The binder covered a largely helical surface of a stress-response A/B barrel domain-containing protein from Actinomycetes. Two helical stretches and the adjoining loops presented small and nonpolar side chains, bordered by charged ones.

Target sequence: MIHHLLFFWFRKDASQADVEEVLAGMRSFATIPAVKSLSISENRDFPETSAPFTHAAVLTFDDVVGRNTYLADDLHQAVRRKAMSVLGELRTISVDTGRAAESVARDESRAPDGFSS

The starting minibinder, of 94 residues: SDELVRELRRRYPLSDAQVQLLAAFRANFVRAGVSEDELRRVLERVARNVARGGSPEGAREVARFARRTFPPRQPRRAALADAARFLYSLLSRQ

This is the structural model for those sequences.
């Protein structure tokens, strides 16, 4: 099983409407058949350890094929385009919770510089 | 098929970019198992409110209509209402 984690915060100049629209877009990822589960939550950790991130999301997929199908989905791409102007920063981590460390080969072209909501 | 999107294009003043977004979301809704009747109602309601001009009132109407069409009995169904809200926001801003 793949867990795809997103950590993000909203730009200070983002309007409340833009924030609500991005969050609605991210919640709509659950309509994508490859997405097995989705949660979006506010960060409850201490600011000194997790700033500036105010939010986290967790998506689950059966496998890497499912995650890659989600990344290519037109809905995901539409949300990504909107979020580029509303989020201050987005970081992502994908982990395989059912495999040994040698099976956790990274896709280095997608390591944390990508916006892959 | 694209018949619904072509019908909406004839009824409302939609740009090529807006038509492309409608077609993409139609395809997403179909893959998510939305019936043709639900799809027709939701996309027409979104397009109608976009044609009236993007407004907070239009956004609230779309949100209420989407929740009625996709009651939150299951997480995947509740997310369809969120997809409809998001589509409205994209169309309203072009």
């Amino acid at each position: 099983m793949i867990h795809h984690l997103l950590f993000f915060w909203f730009r200070k100049d983002a309007s409340q409407a833009d924030v609500e629209e991005v969050l609605a877009g991210m919640r709509s990822f659950a309509t994508i058949p490859a997405v097995k589960s989705l949660s979006i939550s506010e960060n409850r950790d201490f600011p000194e350890t997790s700033a500036p991130f105010t939010h986290a999301a967790v998506l689950t997929f059966d496998d890497v094929v499912g995650r890659n199908t989600y990344l290519a989905d037109d809905l995901h791409q539409a949300v990504r385009r909107k979020a580029m102007s509303v989020l201050g920063e987005l970081r992502t981590i994908s982990v395989d919770t059912g495999r040994a460390a040698e099976s956790v080969a990274r896709d280095e072209s997608r390591a944390p510089d990508g916006f892959s909501s | 098929s694209d018949e619904l999107v072509r019908e909406l294009r004839r009824r409302y003043p939609l740009s090529d970019a807006q038509v492309q977004l409608l077609a993409a979301f139609r395809a997403n809704f179909v893959r998510a198992g939305v019936s043709e009747d639900e799809l027709r109602r939701v996309l027409e309601r979104v397009a109608r409110n976009v044609a009236r001009g993007g407004s907070p009132e239009g956004a609230r109407e779309v949100a209420r209509f989407a929740r009625r069409t996709f009651p939150p009995r299951q997480p995947r169904r509740a997310a369809l209402a969120d997809a409809a809200r998001f589509l409205y926001s994209l169309l309203s801003r072009q």

The binder met this surface with its fifth helix, supported by its second. Nothing was measured experimentally; all structures and binding effects were computational predictions. A script chose the replacements, and each design was compared with the template, the best design up to that point.

## Design 1: A79F

The first replacement examined was A79F, where the binder's Ala79, in helix 5, rested against the target's Ala30. Predicted binding was greatly diminished, and the template was kept. No reliable complex emerged, perhaps because the ring needed more room than the methyl group had occupied.

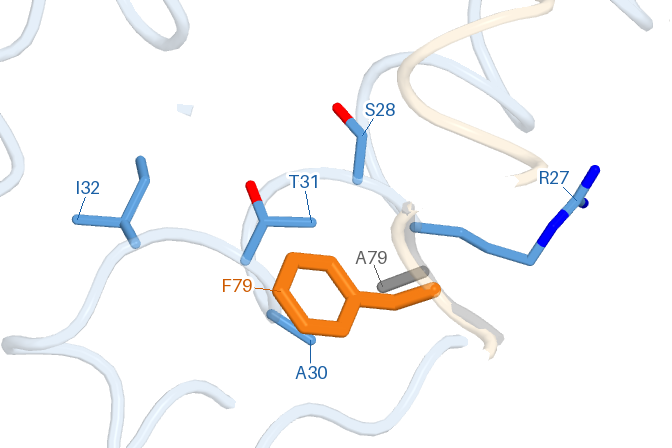
A79F near target Ala30 and Thr31, with the old side chain gray, the new one orange and target residues blue. Dashes in these pictures mark polar contacts in a single prediction; some don't hold up in repeat predictions, and the text doesn't count them.

## Design 2: L80T

L80T altered a helix 5 leucine that lay against the target's Thr31. It seemed to hurt predicted binding severely and was dropped. The binder could not be placed with confidence; threonine, shorter and more polar, probably covered Thr31 poorly.

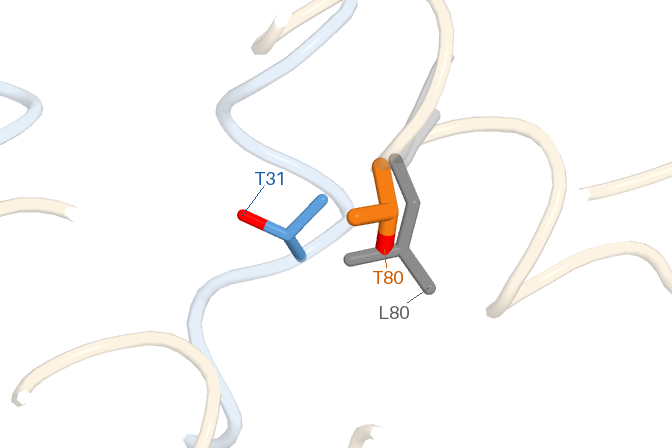
L80T beside target Thr31.

## Design 3: R76M

R76M removed the helix 5 arginine that hydrogen-bonded to the backbone of target Ala30, Ile32 and Val35. In predicted binding, it was a large step backward from the template. The binder's position became uncertain, plausibly because methionine's side chain cannot donate hydrogen bonds to backbone carbonyls.

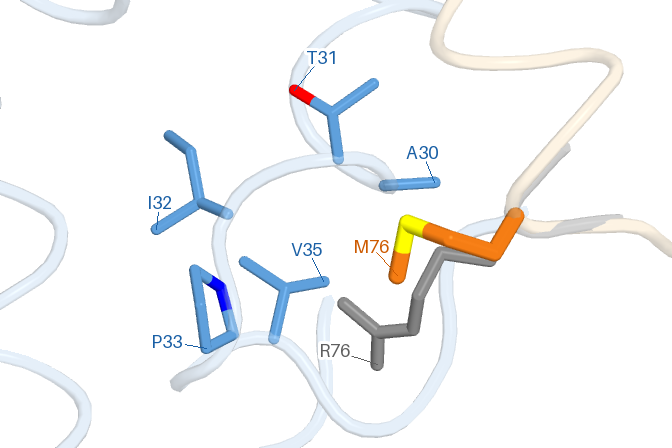
R76M with target Ala30, Ile32 and Val35.

## Design 4: A79K, L80V, R93K

Here A79K, L80V and R93K were examined together. The first two positions touched target Ala30 and Thr31, while binder Arg93 formed salt bridges with target Asp18 and Glu21. Computed binding fell sharply, and none was retained. No dependable arrangement was found, and this design alone could not apportion the loss.

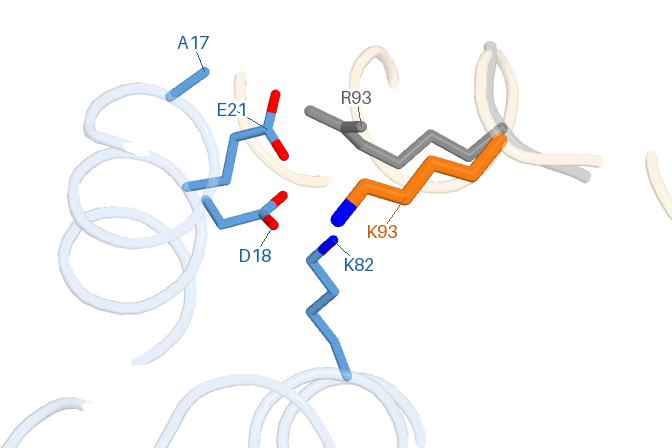
R93K with target Asp18, Glu21 and Lys82.

## Design 5: A79F, F86S, S89W

A79F, facing target Ala30, was combined with F86S and S89W. Binder Phe86 had contacted target Gly25, Ala78, Val79 and Lys82, and binder Ser89 had met target Glu21. The set seemed to hurt modelled binding badly and was discarded. It gave no credible complex, but A79F alone had done as much, leaving the other two effects unknown.

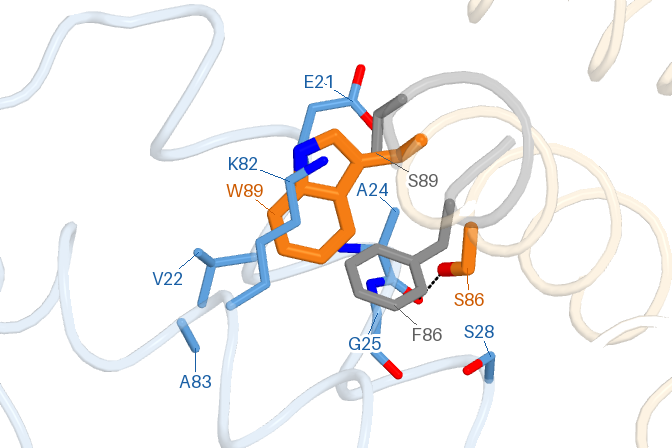
F86S and S89W near target Glu21, Gly25 and Lys82.

## Design 6: A79V, D82W, F86A

A79V and F86A revisited two of those contacts, while D82W replaced an aspartate that touched target Ala24, Arg27 and Ser28 and paired with the arginine's charge. Predicted binding fell far behind the template's. No clear binding mode remained; crowding, the lost charge or the missing ring could each have contributed.

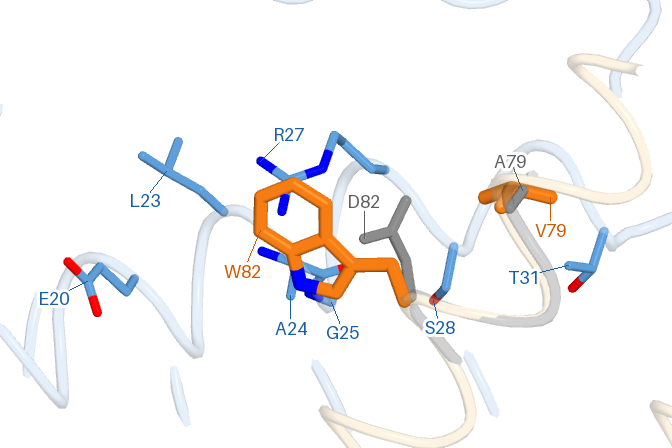
D82W and A79V near target Ala24, Arg27 and Ser28.

## Design 7: R85F

R85F was examined at a helix 5 arginine lying near the like charge of target Arg27. Predicted binding was essentially unaffected, so the template stood. The ring settled against target Glu21 and Ala24, but neither this contact nor the removal of the charge brought an evident benefit.

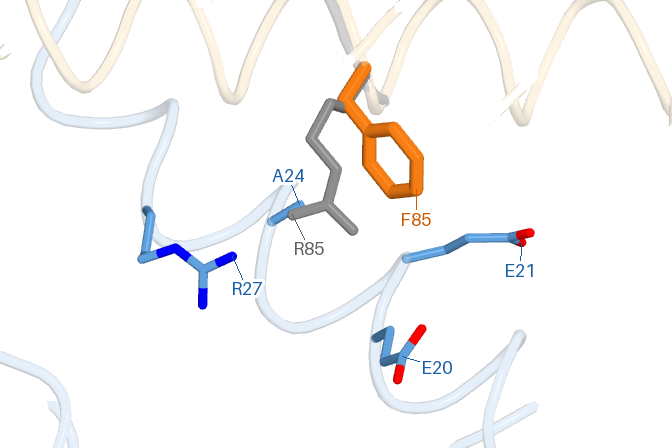
R85F with target Glu21, Ala24 and Arg27.

## Design 8: A32T, L80A, A83P

A32T, in helix 2, and L80A altered two residues resting on target Thr31; A83P changed one that only grazed target Ser28 and Thr31. The trio appeared very harmful to computed binding and was set aside. The complex was left unresolved. Proline may have distorted helix 5, although its effect was not isolated.

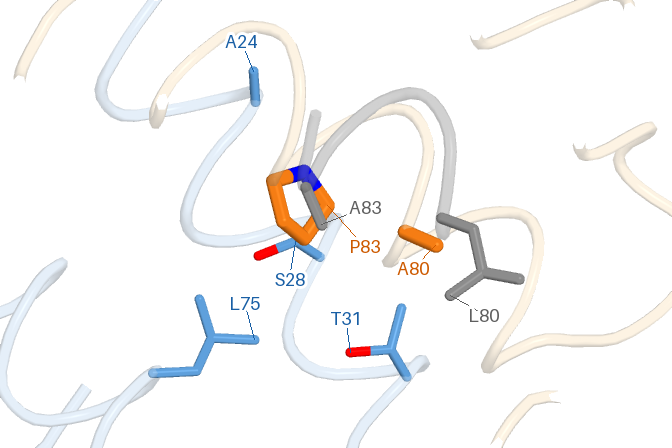
A83P and L80A near target Ser28 and Thr31.

## Design 9: S89T

S89T added a methyl group to the helix 5 serine touching target Glu21. In terms of predicted binding, it was a long step back from the template. No trustworthy placement resulted. The contacts did not explain this, though threonine's branching next to the backbone tends to suit helices poorly.

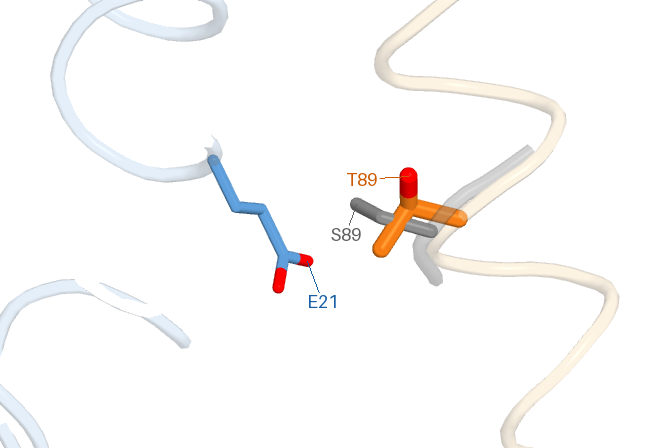
S89T beside target Glu21.

## Design 10: D82E, F86I, S89A

This design examined D82E, F86I and S89A, at positions whose target partners included Arg27, Val79 and Glu21, respectively. Expected binding was much diminished, and the template remained. With no convincing complex, the effects of a longer acid, a lost ring and a lost hydroxyl could not be separated.

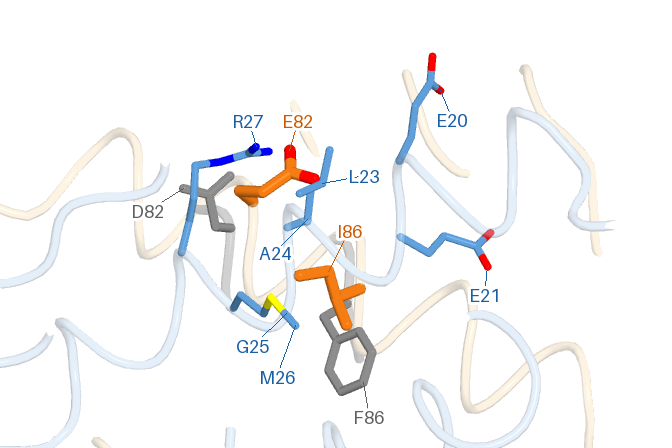
F86I and D82E near target Ala24, Gly25 and Arg27.

## Design 11: F25Y

F25Y added a hydroxyl to the helix 2 ring that leaned on target Leu75. It seemed to damage predicted binding heavily and was not kept. The binder found no well-defined position, possibly because the hydroxyl entered nonpolar surroundings without a hydrogen-bonding partner.

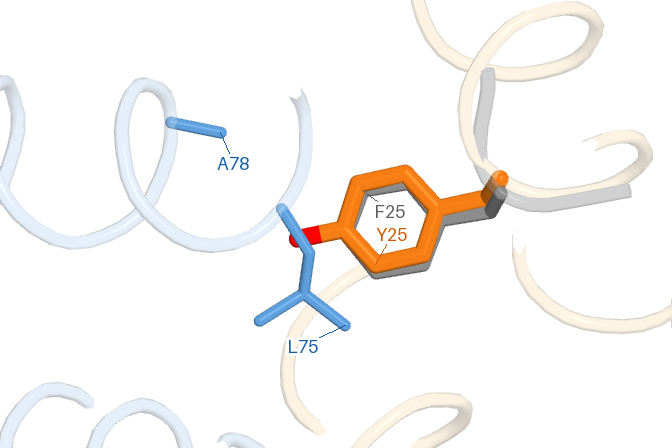
F25Y with target Leu75 and Ala78.

## Design 12: R31E

R31E reversed the charge of a helix 2 arginine salt-bridged to target Asp73. For computed binding, this was a major retreat from the template. The docking became unreliable, probably because attraction to the aspartate had turned into repulsion.

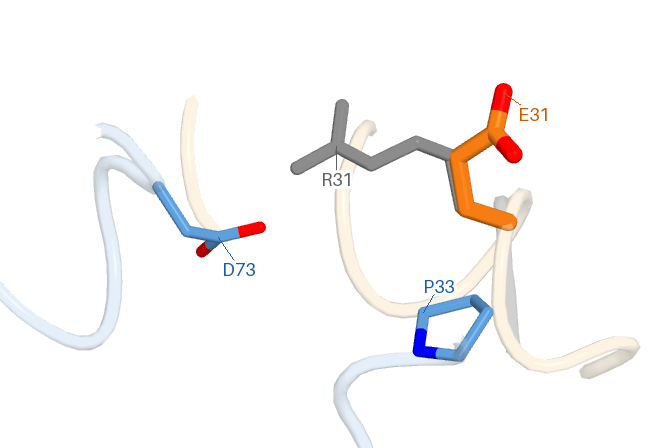
R31E with target Pro33 and Asp73.

## Design 13: R93K

Here R93K was examined alone, at the helix 5 arginine that paired with target Asp18 and Glu21 near target Lys82. Predicted binding was about unchanged, and arginine stayed. Lysine preserved both salt bridges and the like-charge neighbour, suggesting that either cation served and that design 4 had suffered from its other replacements.

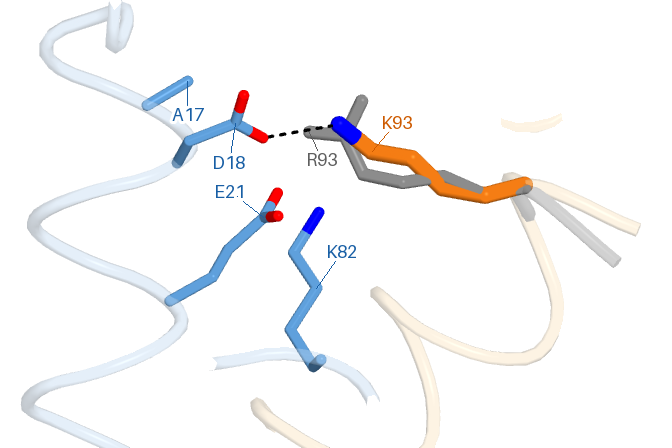
R93K among target Asp18, Glu21 and Lys82.

## Design 14: N28R, A83G, L90V

N28R replaced a helix 2 asparagine hydrogen-bonded to target Thr31. In helix 5, A83G changed a residue that brushed target Ser28 and Thr31, and L90V one that skimmed target Ala78 and Lys82. Together they seemed to help predicted binding, and all three entered the template.

The new Arg28 lay against target Leu75 and took over the salt bridge to target Asp73 from binder Arg31. Binder Gly83 made only faint contact, and Val90 none that persisted. Binder Arg85 moved from target Arg27 to Ala24, binder Phe86 gained target Leu75, and binder Asp82 lost its salt bridge. The new arginine was a plausible source of the gain, but no design isolated it.

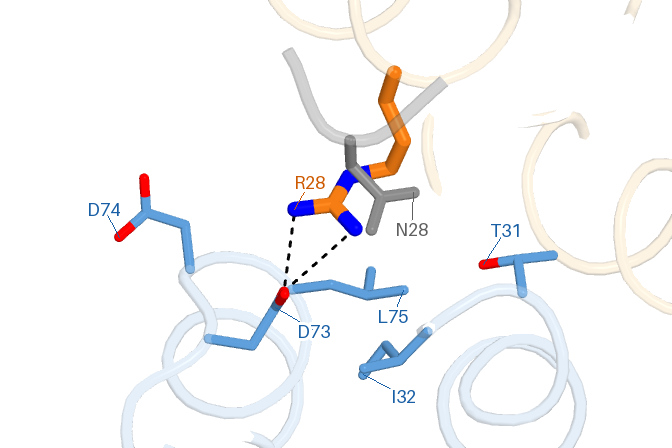
N28R with target Thr31, Asp73 and Leu75.

## Design 15: A79R

A79R put a long, charged side chain where alanine had met target Ala30. Predicted binding dropped far below that of the new template, which was retained. As with phenylalanine, no secure fit was found, pointing to size as the likely constraint.

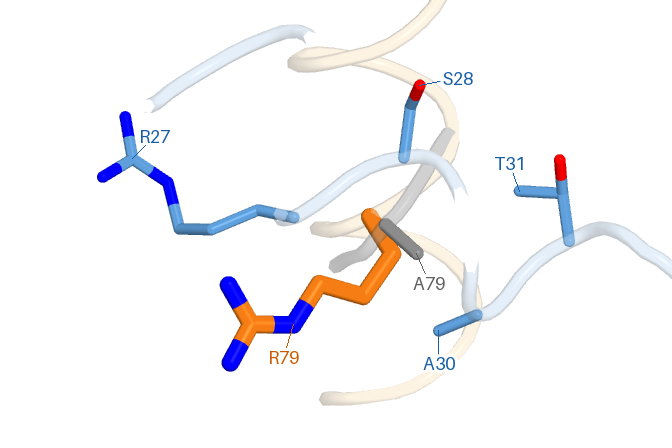
A79R near target Arg27, Ala30 and Thr31.

## Design 16: F86Y

F86Y was examined at the helix 5 ring that now touched target Glu21, Gly25, Leu75, Ala78 and Val79. Predicted binding was enhanced, and tyrosine was carried forward. The ring exchanged target Ala78 for Ala24, which binder Asp82 released, while binder Arg93 added packing against target Glu21. Better seating of the ring may have been responsible, since no hydrogen bond from its hydroxyl to the target was evident.

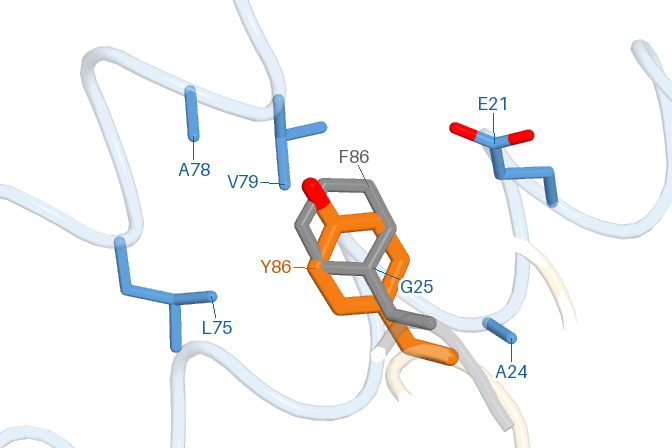
F86Y among target Glu21, Ala24, Gly25, Leu75 and Val79.

## Design 17: S89F

S89F placed a ring where the helix 5 serine had touched only target Glu21. In modelled binding, it was an improvement over the template and was adopted. Phenylalanine spanned target Ala17, Glu20 and Glu21, and binder Arg76 gained a hydrogen bond to the backbone of target Pro33. The ring probably covered the alanine and the glutamates' nonpolar stems, without threonine's branching beside the backbone.

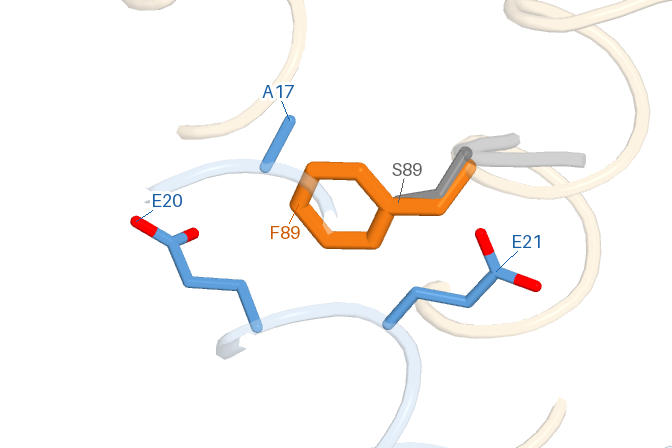
S89F with target Ala17, Glu20 and Glu21.

## Design 18: D82K

D82K reversed the charge of the helix 5 aspartate lying against target Arg27 and Ser28. It seemed to hurt expected binding greatly and was rejected. No reliable complex was obtained. Although the aspartate's salt bridge had already gone, a positive charge beside Arg27 was probably repelled.

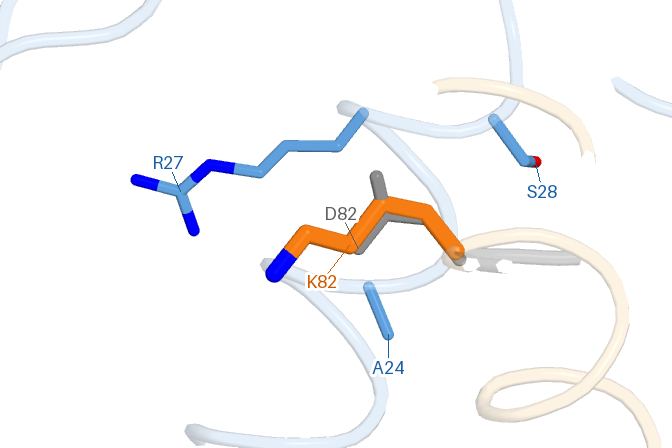
D82K with target Ala24, Arg27 and Ser28.

## Design 19: P75F

Here P75F was examined, at a proline early in helix 5 that scarcely reached target Ala30. Predicted binding was diminished, and proline stayed. The ring found no lasting target contact, and binder Arg76 lost its hydrogen bond to target Pro33. Proline's rigidity may have helped position the neighbouring arginine.

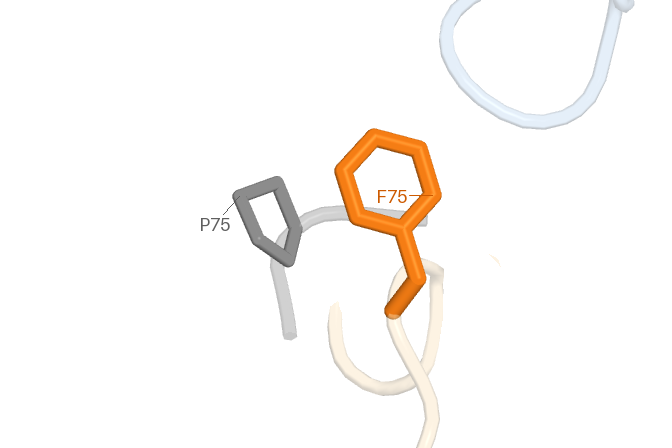
P75F, with no target residue close enough to be drawn.

## The resulting interface

Design 17 was the best overall, carrying N28R, A83G, F86Y, S89F and L90V. Its predicted binding was far better than the starting design's, and its interface was modelled with confidence.

Final sequence: SDELVRELRRRYPLSDAQVQLLAAFRARFVRAGVSEDELRRVLERVARNVARGGSPEGAREVARFARRTFPPRQPRRAALADGARYLYFVLSRQ

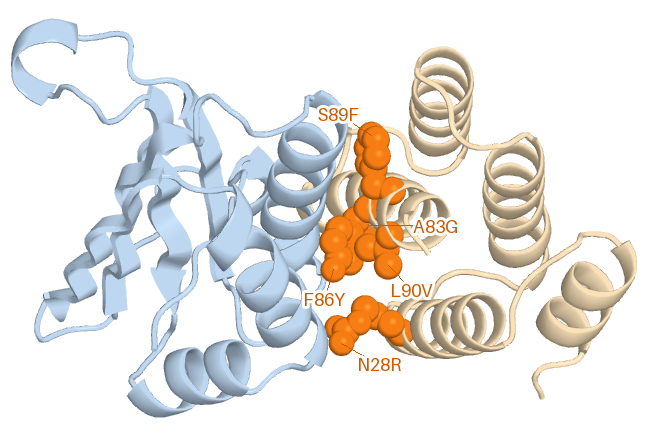
The whole final complex, with the target pale blue, the binder pale orange and side chains that differ from the start as orange spheres.

The predictions favored an interface carried mainly by helix 5. At one end, binder Arg76 donated hydrogen bonds to the target backbone between Ala30 and Val35, with proline preferred just before it. A small Ala79 and a nonpolar Leu80 on the binder fitted against target Ala30 and Thr31. Farther along, the binder's aromatic Tyr86 bridged both target helices, and its Phe89 covered target Ala17, Glu20 and Glu21. Binder position 93 accepted either arginine or lysine, and position 85 arginine or phenylalanine.

From helix 2, the predictions favored Phe25 against target Leu75 and an arginine within reach of target Asp73. On the binder, they disfavored bulk at position 79, threonine at 80 or 89, tyrosine at 25, loss of Arg76, and charge reversals at 31 or 82 that set like charges against the target.